# Side-chain recognition in a minibinder for a DUF3305 domain protein

The target is a DUF3305 domain-containing protein from Gammaproteobacteria.

Target sequence: MKDRFPVSVIIERRSYPDKAWMLDSWSAIGVLPVEAQAAIVSCSSIYQSEDSEQFLYEGYCIELFQDDAESYYANLTGRNPGVFVICEHEEDEDGDEDRDEGEGGTFRPLLVTLSYDEMASYIEVDTPVFDLPIPPPVYDWVEKWVLDNYQPEKKHKRARQKWADNTWKPLRRPVGS

Starting binder: MRFRYSNRDQFQYLRQRIRVTLYKNGLPIPPDFETEDDFAEIVRENPDYFPEDVLELFERFLR

A model of the two together, with the target as the first chain:
């Protein structure tokens, strides 16, 4: 079962040329499927207009973890399923933080996740997060993964009573076939 | 394939796929392509560069 999906991310910088006092605004505006994950993260300027520039970030993937299966299910069955891009303003190179040169020299994706719980943990610490429509191939992939790896009828109830002591050692546990 | 998103979201996704495809293949990226006719012209001129899922979205969006 494939637990990784290679993606690229599109970051947009918008500027306000008519209002020189306004800082640029940054956002993630797209997640795109790719055939193979590049070995090294890279950034390319792919579009520029008078008031915007778009950057393609490569080298990312979406990873799925069994421990998060319930979170993917909650995302997919919720009102607005989303793919979440976690980003950061990259600190200036020298740590002197001349943030006076504009509010962060660059803005880059940290990770891309389908886990609602993971996304929420980043919001809790004020990390920029962007909730975007899930690309159709990604949706199909994670939906199948969830169907194969998660059983929603038992997620919250009885099994949580935590009779966690199943240190059964009966030799009777037949295996196999 | 399911369309759970607005037509605007689908069109935005399609535009991004086209822009990246043109960039990756060293093809000219037209400024301000915004309409279905712009997309159709680009796809028609470059038919071998677009994956089936992009072409399928394009057809559903236009019809």
């Amino acid at each position: 079962m494939k637990d990784r999906f290679p993606v690229s991310v599109i970051i947009e910088r918008r500027s306000y040329p008519d209002k020189a006092w306004m800082l640029d605004s940054w956002s993630a505006i797209g997640v795109l499927p790719v055939e193979a994950q590049a070995a090294i993260v890279s950034c390319s300027s792919i579009y520029q207009s008078e008031d915007s520039e778009q950057f393609l970030y490569e080298g990312y993937c979406i990873e799925l973890f069994q421990d998060d299966a319930e979170s993917y299910y909650a995302n997919l069955t919720g009102r607005n399923p989303g793919v979440f891009v976690i980003c950061e303003h990259e600190e200036d190179e020298d740590g002197d933080e001349d943030r006076d040169e504009g509010e962060g020299g660059t803005f880059r994706p940290l990770l891309v996740t389908l886990s609602y719980d993971e996304m929420a943990s980043y919001i809790e610490v004020d990390t920029p997060v962007f909730d975007l429509p899930i690309p159709p191939p990604v949706y199909d992939w994670v939906e199948k993964w969830v169907l194969d790896n998660y059983q929603p009828e038992k997620k919250h109830k009885r099994a949580r009573q935590k009779w966690a002591d199943n240190t059964w050692k009966p030799l009777r546990r037949p295996v196999g076939s | 394939m399911r369309f759970r998103y607005s037509n605007r979201d689908q069109f935005q996704y399609l535009r991004q796929r086209i822009r990246v495809t043109l960039y990756k293949n060293g093809l000219p990226i037209p400024p301000d392509f915004e309409t279905e006719d712009d997309f159709a012209e680009i796809v028609r001129e470059n038919p071998d560069y677009f994956p089936e899922d992009v072409l399928e979205l394009f057809e559903r969006f236009l019809r």

All structures here are predicted, and the binding outcomes are computed from them rather than measured.

## Trial 1

The binder edits Arg2Gln and Asp53Phe bring a predicted loss of affinity. In the starting design, Arg2 forms a salt bridge with target Glu143, and Asp53, in the third helix, grazes target Pro137. Both edits remove a charge, but the variant cannot be placed reliably on the target, and their effects cannot be separated.

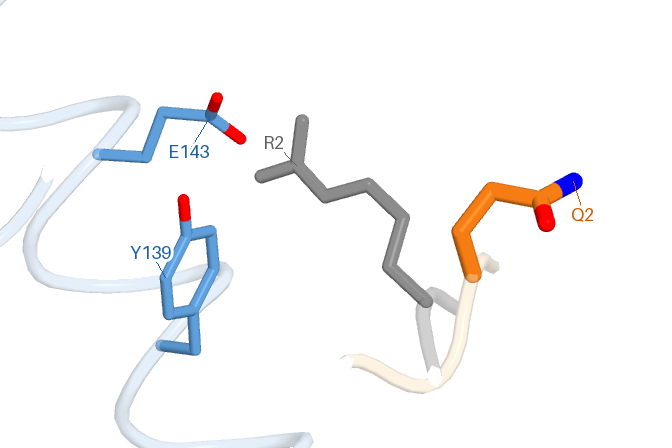
Arg2Gln near target Tyr139 and Glu143, with the old side chain gray, the new one orange and target residues blue. Each close-up shows one of several predicted models, with close polar atoms joined by dashes; the discussion ignores those that don't recur across predictions.

## Trial 2

Tyr13Leu is predicted to weaken binding. Tyr13, in the binder's first helix, lies against target Leu32, Pro33, Pro135 and Pro136. With leucine, no dependable binding arrangement emerges. Proline rings pair well with aromatic faces, so a smaller aliphatic group probably covers this patch poorly.

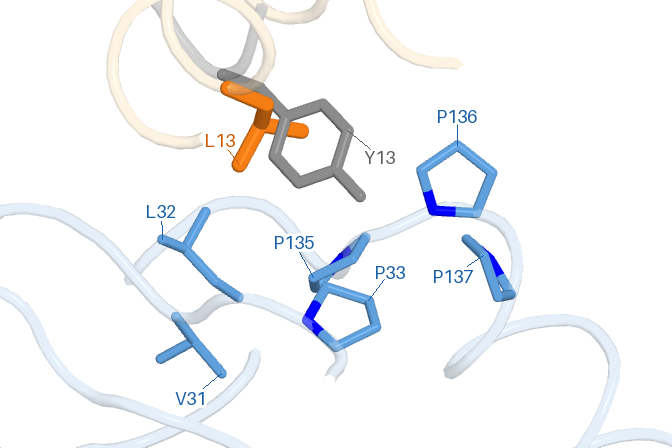
Tyr13Leu beside target Leu32, Pro33, Pro135 and Pro136.

## Trial 3

With Tyr13Leu and Val20Leu together, the modelled binding is much worse. Val20, further along the same helix, nestles against target Leu32 and Leu56. The complex is again uncertain. The drop exceeds that for Tyr13Leu alone, suggesting that the extra bulk at position 20 adds a penalty.

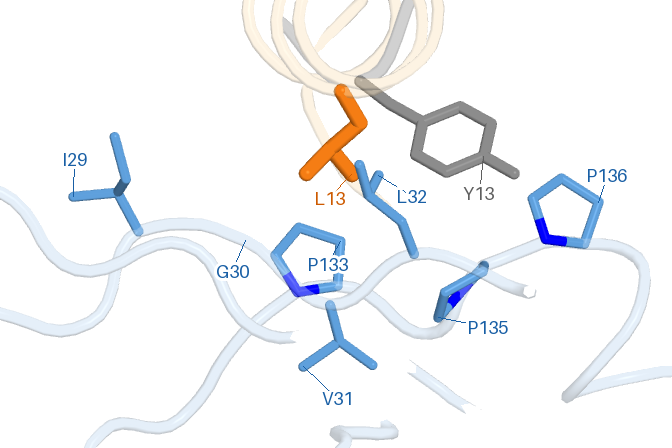
Tyr13Leu near target Leu32, Pro135 and Pro136, with the variant laid onto the earlier design's pose.

## Trial 4

For Arg4Ile with Asp53Asn, we would expect weaker binding than for the best design so far. Arg4, in the opening loop, rests on target Tyr139 and hydrogen-bonds to it; neither replacement holds a lasting contact. The binder shifts, gaining contacts with target Ile29 and Tyr47 but losing those of Met1 with target Pro136, Arg2 with target Glu143 and Arg17 with target Pro33. The exchange appears unfavorable.

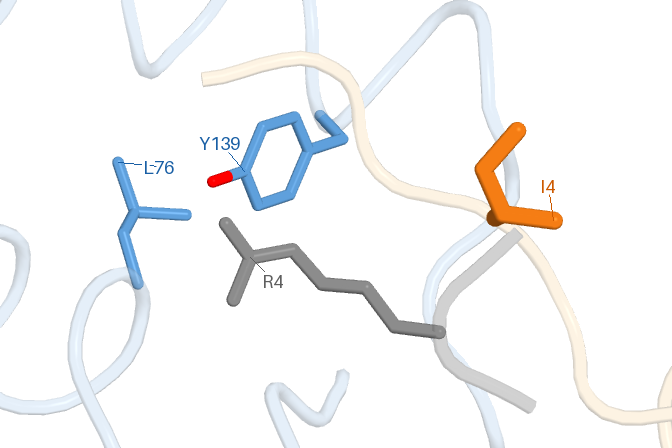
Arg4Ile near target Leu76 and Tyr139.

## Trial 5

Bearing Gln16Tyr and Asp53Gln, the binder is predicted to hold the target far less strongly. Gln16, in the first helix, fits against target Ile10 and Leu32 while hydrogen-bonding to the backbone of target Ile29. The variant has no convincing placement. A rigid ring may fit badly where a slender amide sits, though Asp53Gln could contribute.

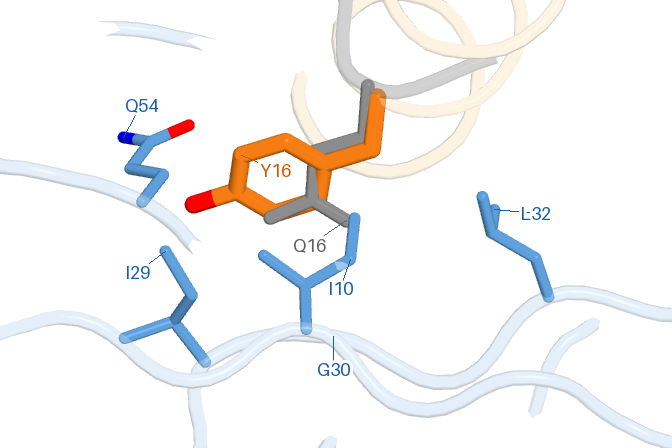
Gln16Tyr among target Ile10, Ile29 and Leu32.

## Trial 6

Carrying Gln16Val, Tyr23Phe and Asp32Asn, the binder is expected to bind much worse than the best design so far. Valine cannot make Gln16's side-chain hydrogen bond, and phenylalanine lacks the hydroxyl that Tyr23 offers target Ser44. Binder Asp32, a loop residue hydrogen-bonded to target Tyr47, loses its charge. Three polar contacts are disturbed at once, and the predicted complex is too uncertain to single one out.

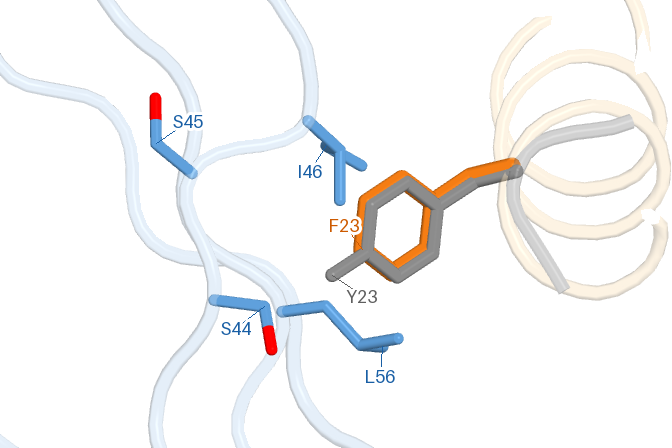
Tyr23Phe beside target Ser44, Ile46 and Leu56.

## Trial 7

Arg19Tyr yields a predicted gain in affinity. Arg19, in the first helix, lies against target Ile46 and Tyr47 and hydrogen-bonds to target Gln54. Tyrosine keeps both packing partners and bonds instead to the target's Ile46 backbone. Its ring plausibly suits these neighbors better than a flexible, charged chain.

Elsewhere, binder Gln12 gains a hydrogen bond to the target's Ile29 backbone, and Asp53 settles against target Pro137. Arg2 and Arg4 release target Glu143 and Tyr139, so those contacts appear dispensable here. Arg19Tyr is carried forward.

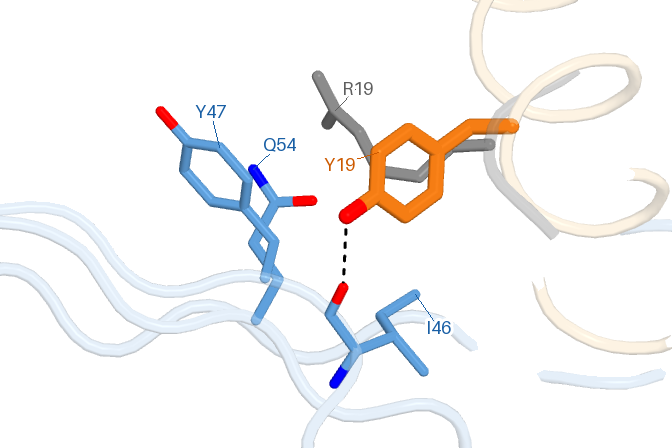
Arg19Tyr beside target Ile46, Tyr47 and Gln54.

## Trial 8

The calculations indicate that Lys24Tyr weakens binding. Lys24, in the first helix, forms a salt bridge with target Glu58. Tyrosine hydrogen-bonds to that glutamate and packs against it and target Leu56, but these neutral contacts apparently do not replace the charge pair.

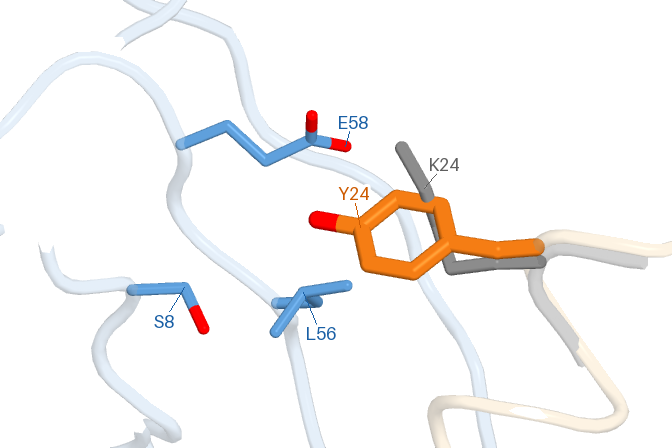
Lys24Tyr near target Ser8, Leu56 and Glu58.

## Trial 9

The variant with Gln16Ala, Arg17Ser and Asp53Ala binds far worse in the prediction. All three edits shorten side chains that touch the target: Gln16 at its Ile10, Ile29 and Leu32, Arg17 at its Leu32 and Pro33, and Asp53 at its Pro137. No reliable complex results, perhaps because too much packing surface disappears together.

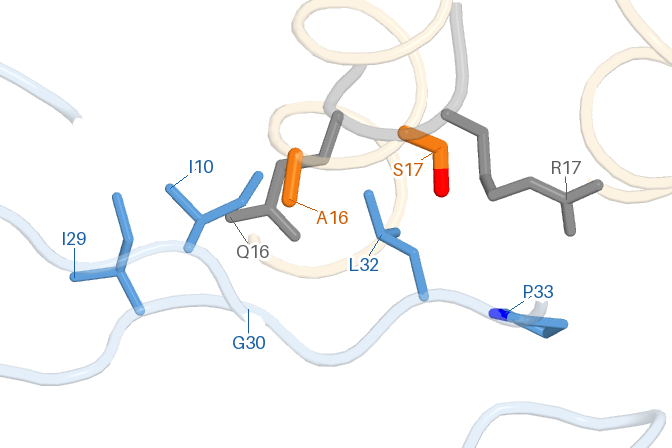
Gln16Ala and Arg17Ser near target Ile10, Ile29, Leu32 and Pro33.

## Trial 10

With Met1Trp and Tyr23His, expected binding falls well below that of the best design so far. Met1 now has no stable partner, whereas tryptophan reaches target Tyr139 and Glu143. Histidine keeps position 23's contact with target Ile46. However, binder Phe3 leaves target Pro136, and Gln12 loses its hydrogen bond to target Ile29. The bulky terminus may displace its neighbors, or the smaller, more polar histidine may suit isoleucine poorly.

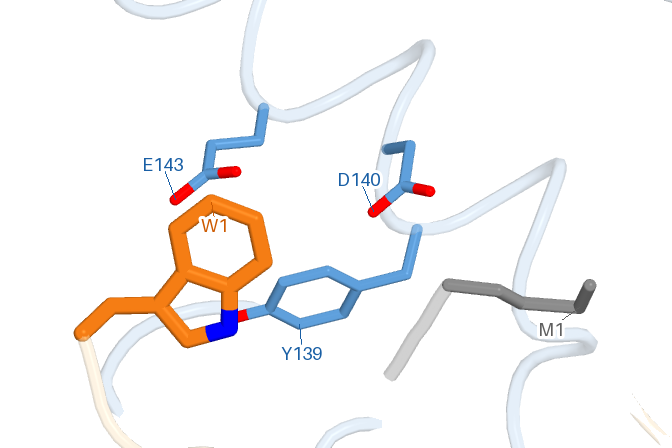
Met1Trp near target Tyr139, Asp140 and Glu143, with the old binder laid onto the new pose.

## Trial 11

Arg17Glu and Val20Ile leave the binder with much weaker predicted binding. The first reverses a charge beside target Leu32 and Pro33; the second adds a carbon against target Leu32 and Leu56. The variant's placement is unresolved. Crowding at position 20 would agree with trial 3, but a carboxylate beside nonpolar residues could also be costly.

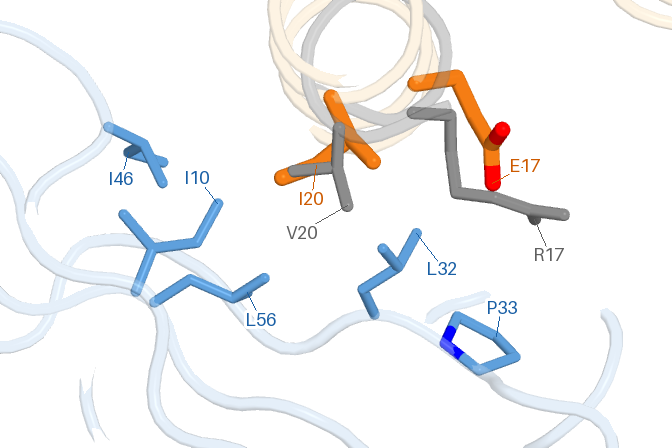
Val20Ile and Arg17Glu near target Leu32, Pro33 and Leu56.

## Trial 12

Carrying Met1Ser and Arg17Met, the binder is predicted to bind better than the best design so far. Neither residue at position 1 engages the target consistently. Met17 keeps arginine's contact with target Leu32 but gives up target Pro33, and binder Phe3 leaves target Pro136. The contacts alone do not explain the gain, although an uncharged, flexible chain may be a better neighbor for leucine. Both edits are kept.

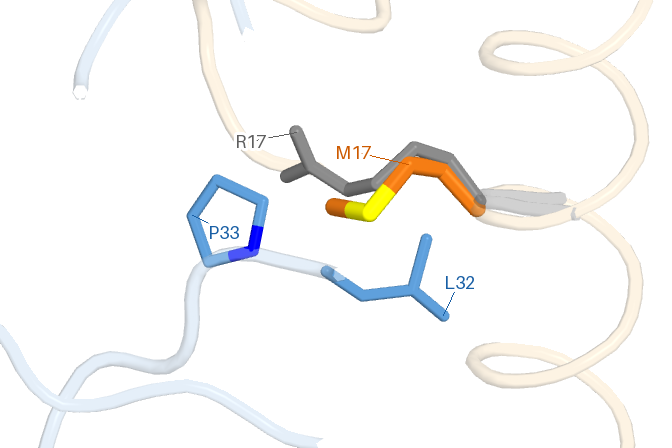
Arg17Met beside target Leu32 and Pro33.

## Trial 13

Arg2Ser, Tyr19Thr and Pro47Arg together give a predicted affinity loss. Binder loop positions 2 and 47 make no persistent contact before or after. Thr19 only brushes target Ile46, losing tyrosine's backbone hydrogen bond and its packing against target Tyr47, while Asp53 leaves target Pro137. Threonine's short reach is the likeliest cause, though it is not tested alone.

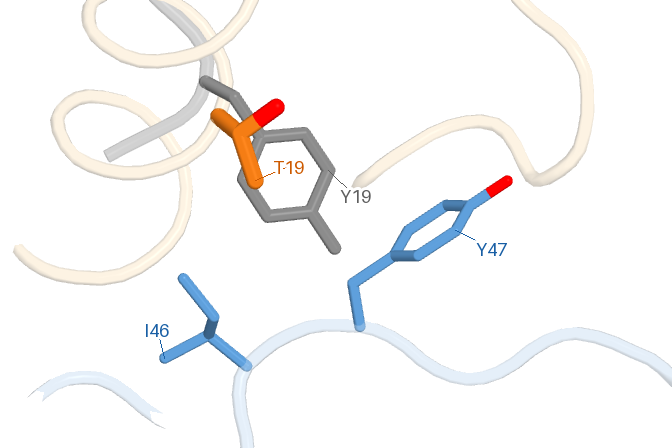
Tyr19Thr beside target Ile46 and Tyr47.

## Trial 14

Tyr23Phe with Phe33Leu is computed to weaken binding. Either ring at position 23 rests against target Ser44 and Ile46, and binder loop position 33 has no regular partner in either design. The contacts leave the loss unexplained; the missing hydroxyl or altered packing within the binder might matter.

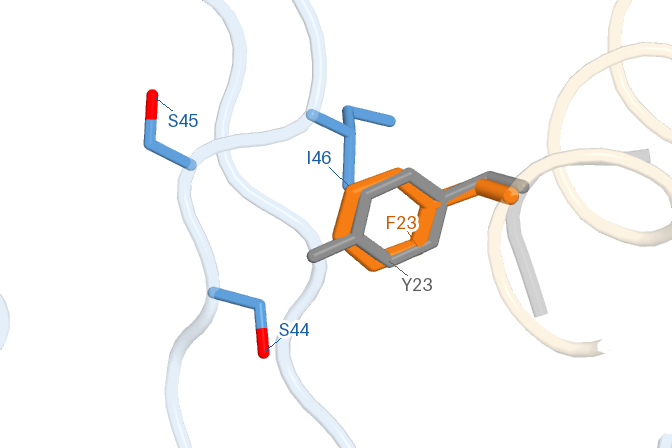
Tyr23Phe beside target Ser44, Ser45 and Ile46.

## Trial 15

With Arg2Ser, Phe3Tyr and Tyr5Met, the modelled binder binds better. Position 2 remains unengaged. Phe3 touches only target Tyr139, whereas Tyr3 also meets target Pro81 and Ile134 and hydrogen-bonds to the Ile134 backbone. Met5 keeps Tyr5's contact with target Pro136 and adds target Pro133.

The opening loop appears better anchored, with a hydroxyl available to the target's backbone and a pliable chain across two prolines. No edit can be credited alone, and all three are carried forward.

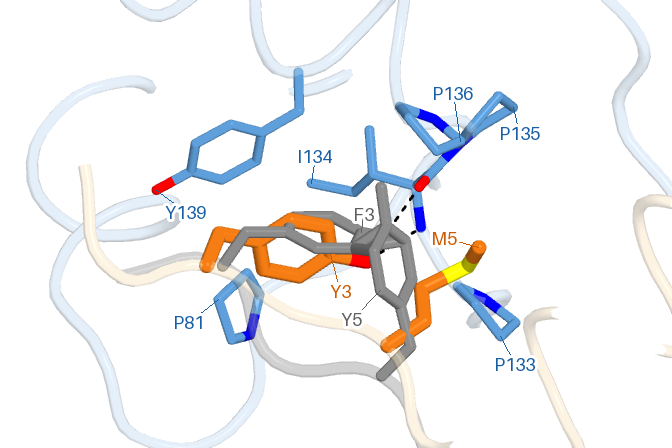
Phe3Tyr and Tyr5Met among target Pro81, Pro133, Ile134, Pro136 and Tyr139.

## Trial 16

For Arg15Ile with Tyr19Thr, binding is expected to be weaker than for the best design so far. Helix position 15 makes no sustained contact either way, and Thr19 again retains only a glancing touch on target Ile46. Binder Gln12 and Tyr23 gain hydrogen bonds, but Ser1 loses one to target Glu143, and Lys24 loses packing against target Leu56 and Glu58. A second loss with threonine supports the value of Tyr19.

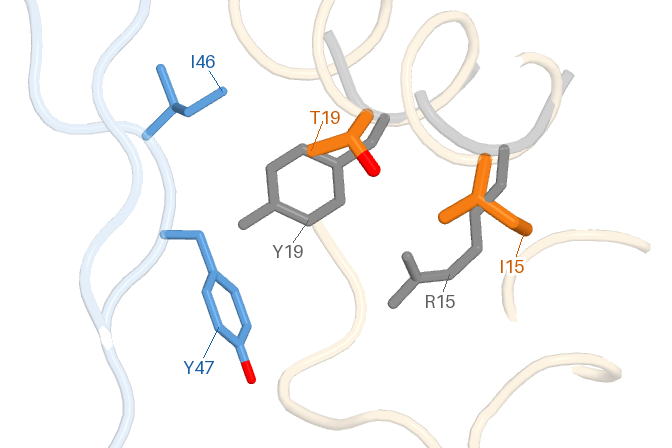
Tyr19Thr and Arg15Ile, with target Ile46 and Tyr47.

## Trial 17

Bearing Gln16Asn, Met17Arg and Ala40Glu, the binder has weaker predicted binding. Asn16 preserves glutamine's contacts, including the hydrogen bond to target Ile29, and Arg17 regains target Pro33. Position 40, in the second helix, has no steady partner, and Ser1 loses its bond to target Glu143. These changes offer no clear explanation, though the result is consistent with methionine suiting position 17 better.

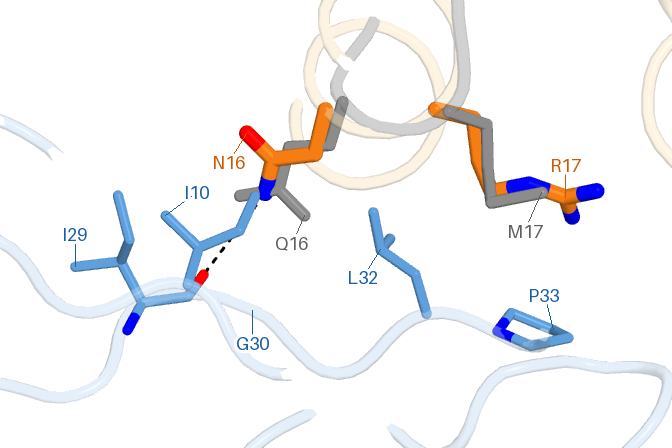
Gln16Asn and Met17Arg near target Ile10, Ile29, Leu32 and Pro33.

## Trial 18

Carrying Met5Asp, Asp9His and Lys24Arg, the binder is predicted to bind far worse than the best design so far. Asp5 abandons target Pro133 and Pro136, while His9, like Asp9, touches target Pro133. Arg24 keeps the salt bridge with target Glu58 and hydrogen-bonds to target Ser8, but loses lysine's packing. Binder Ser1 and Tyr3 also release target Glu143 and Tyr139. A short, charged residue at position 5 may loosen the whole loop, although the other edits could share responsibility.

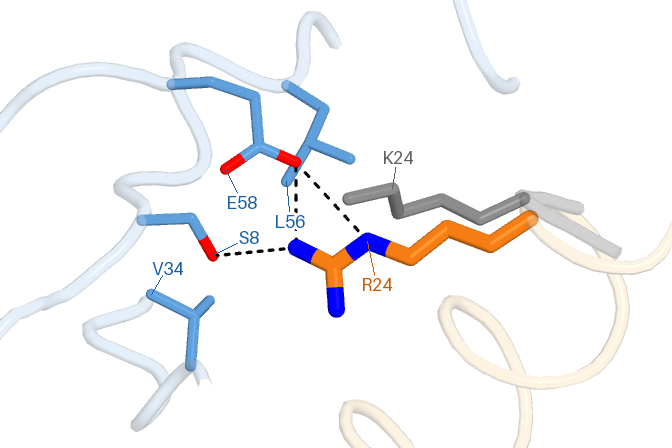
Lys24Arg near target Ser8, Leu56 and Glu58.

## Trial 19

Gln16Asn alone produces a predicted loss of affinity. Asparagine still meets target Ile10 and Leu32, but the hydrogen bond to the target's Ile29 backbone is gone. Since that bond survives in trial 17, the amide, one carbon shorter, can reach it but probably does so less readily.

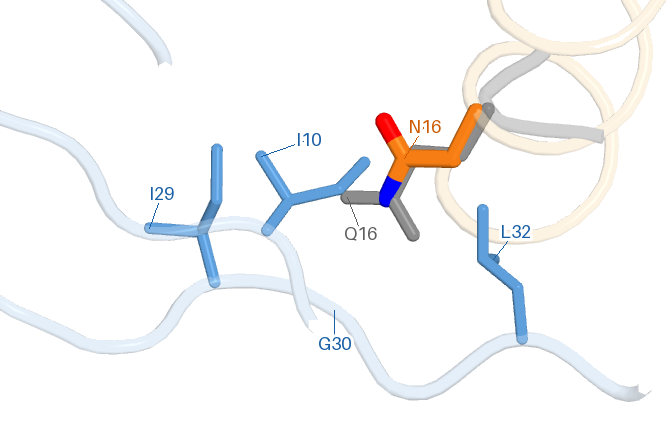
Gln16Asn among target Ile10, Ile29 and Leu32.

## The final design

The best design overall comes from trial 15 and carries Met1Ser, Arg2Ser, Phe3Tyr, Tyr5Met, Arg17Met and Arg19Tyr. It is predicted to bind far better than the starting design, with a confidently modelled interface.

Final binder: SSYRMSNRDQFQYLRQMIYVTLYKNGLPIPPDFETEDDFAEIVRENPDYFPEDVLELFERFLR

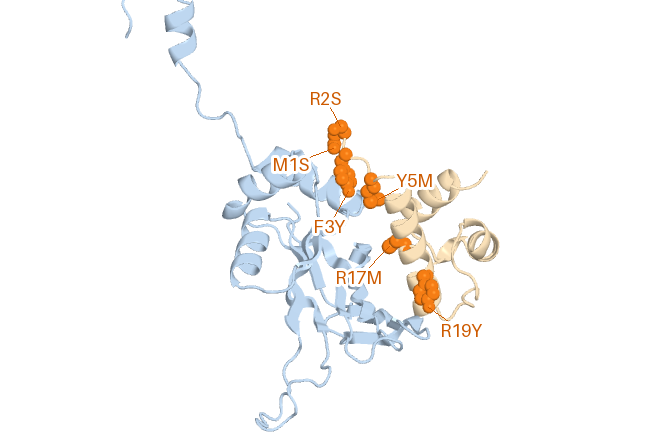
The whole final complex, with the target pale blue, the binder pale orange and side chains that differ from the start as orange spheres.

## What the target wants from a binder

The predictions favor a helix that covers the target's nonpolar strand residues and places polar groups precisely. Single edits give the clearest evidence. Binder position 13 favors an aromatic ring against target Leu32 and nearby prolines. Position 16 favors glutamine's reach to the target's Ile29 backbone, and position 19 a tyrosine that packs against target Ile46 and Tyr47 while bonding to the backbone. Position 24 favors lysine opposite target Glu58.

Combined edits suggest, less firmly, methionine at binder position 17, compact valine at 20 and tyrosine at 23. In the opening loop, Tyr3 and Met5 cover the target's surface around Pro133, Ile134 and Pro136, while Ser1 hydrogen-bonds to target Tyr139 and Glu143.

The predictions discourage shortening the binder's side chains at 13, 16 or 19, enlarging position 20, removing the charge at 24, or placing acids at 5 or 17. Every variant replacing Asp53 also fares worse, though always alongside other edits. Added contacts alone do not ensure better predicted binding: each side chain needs a length, shape and charge that suit its patch of the target.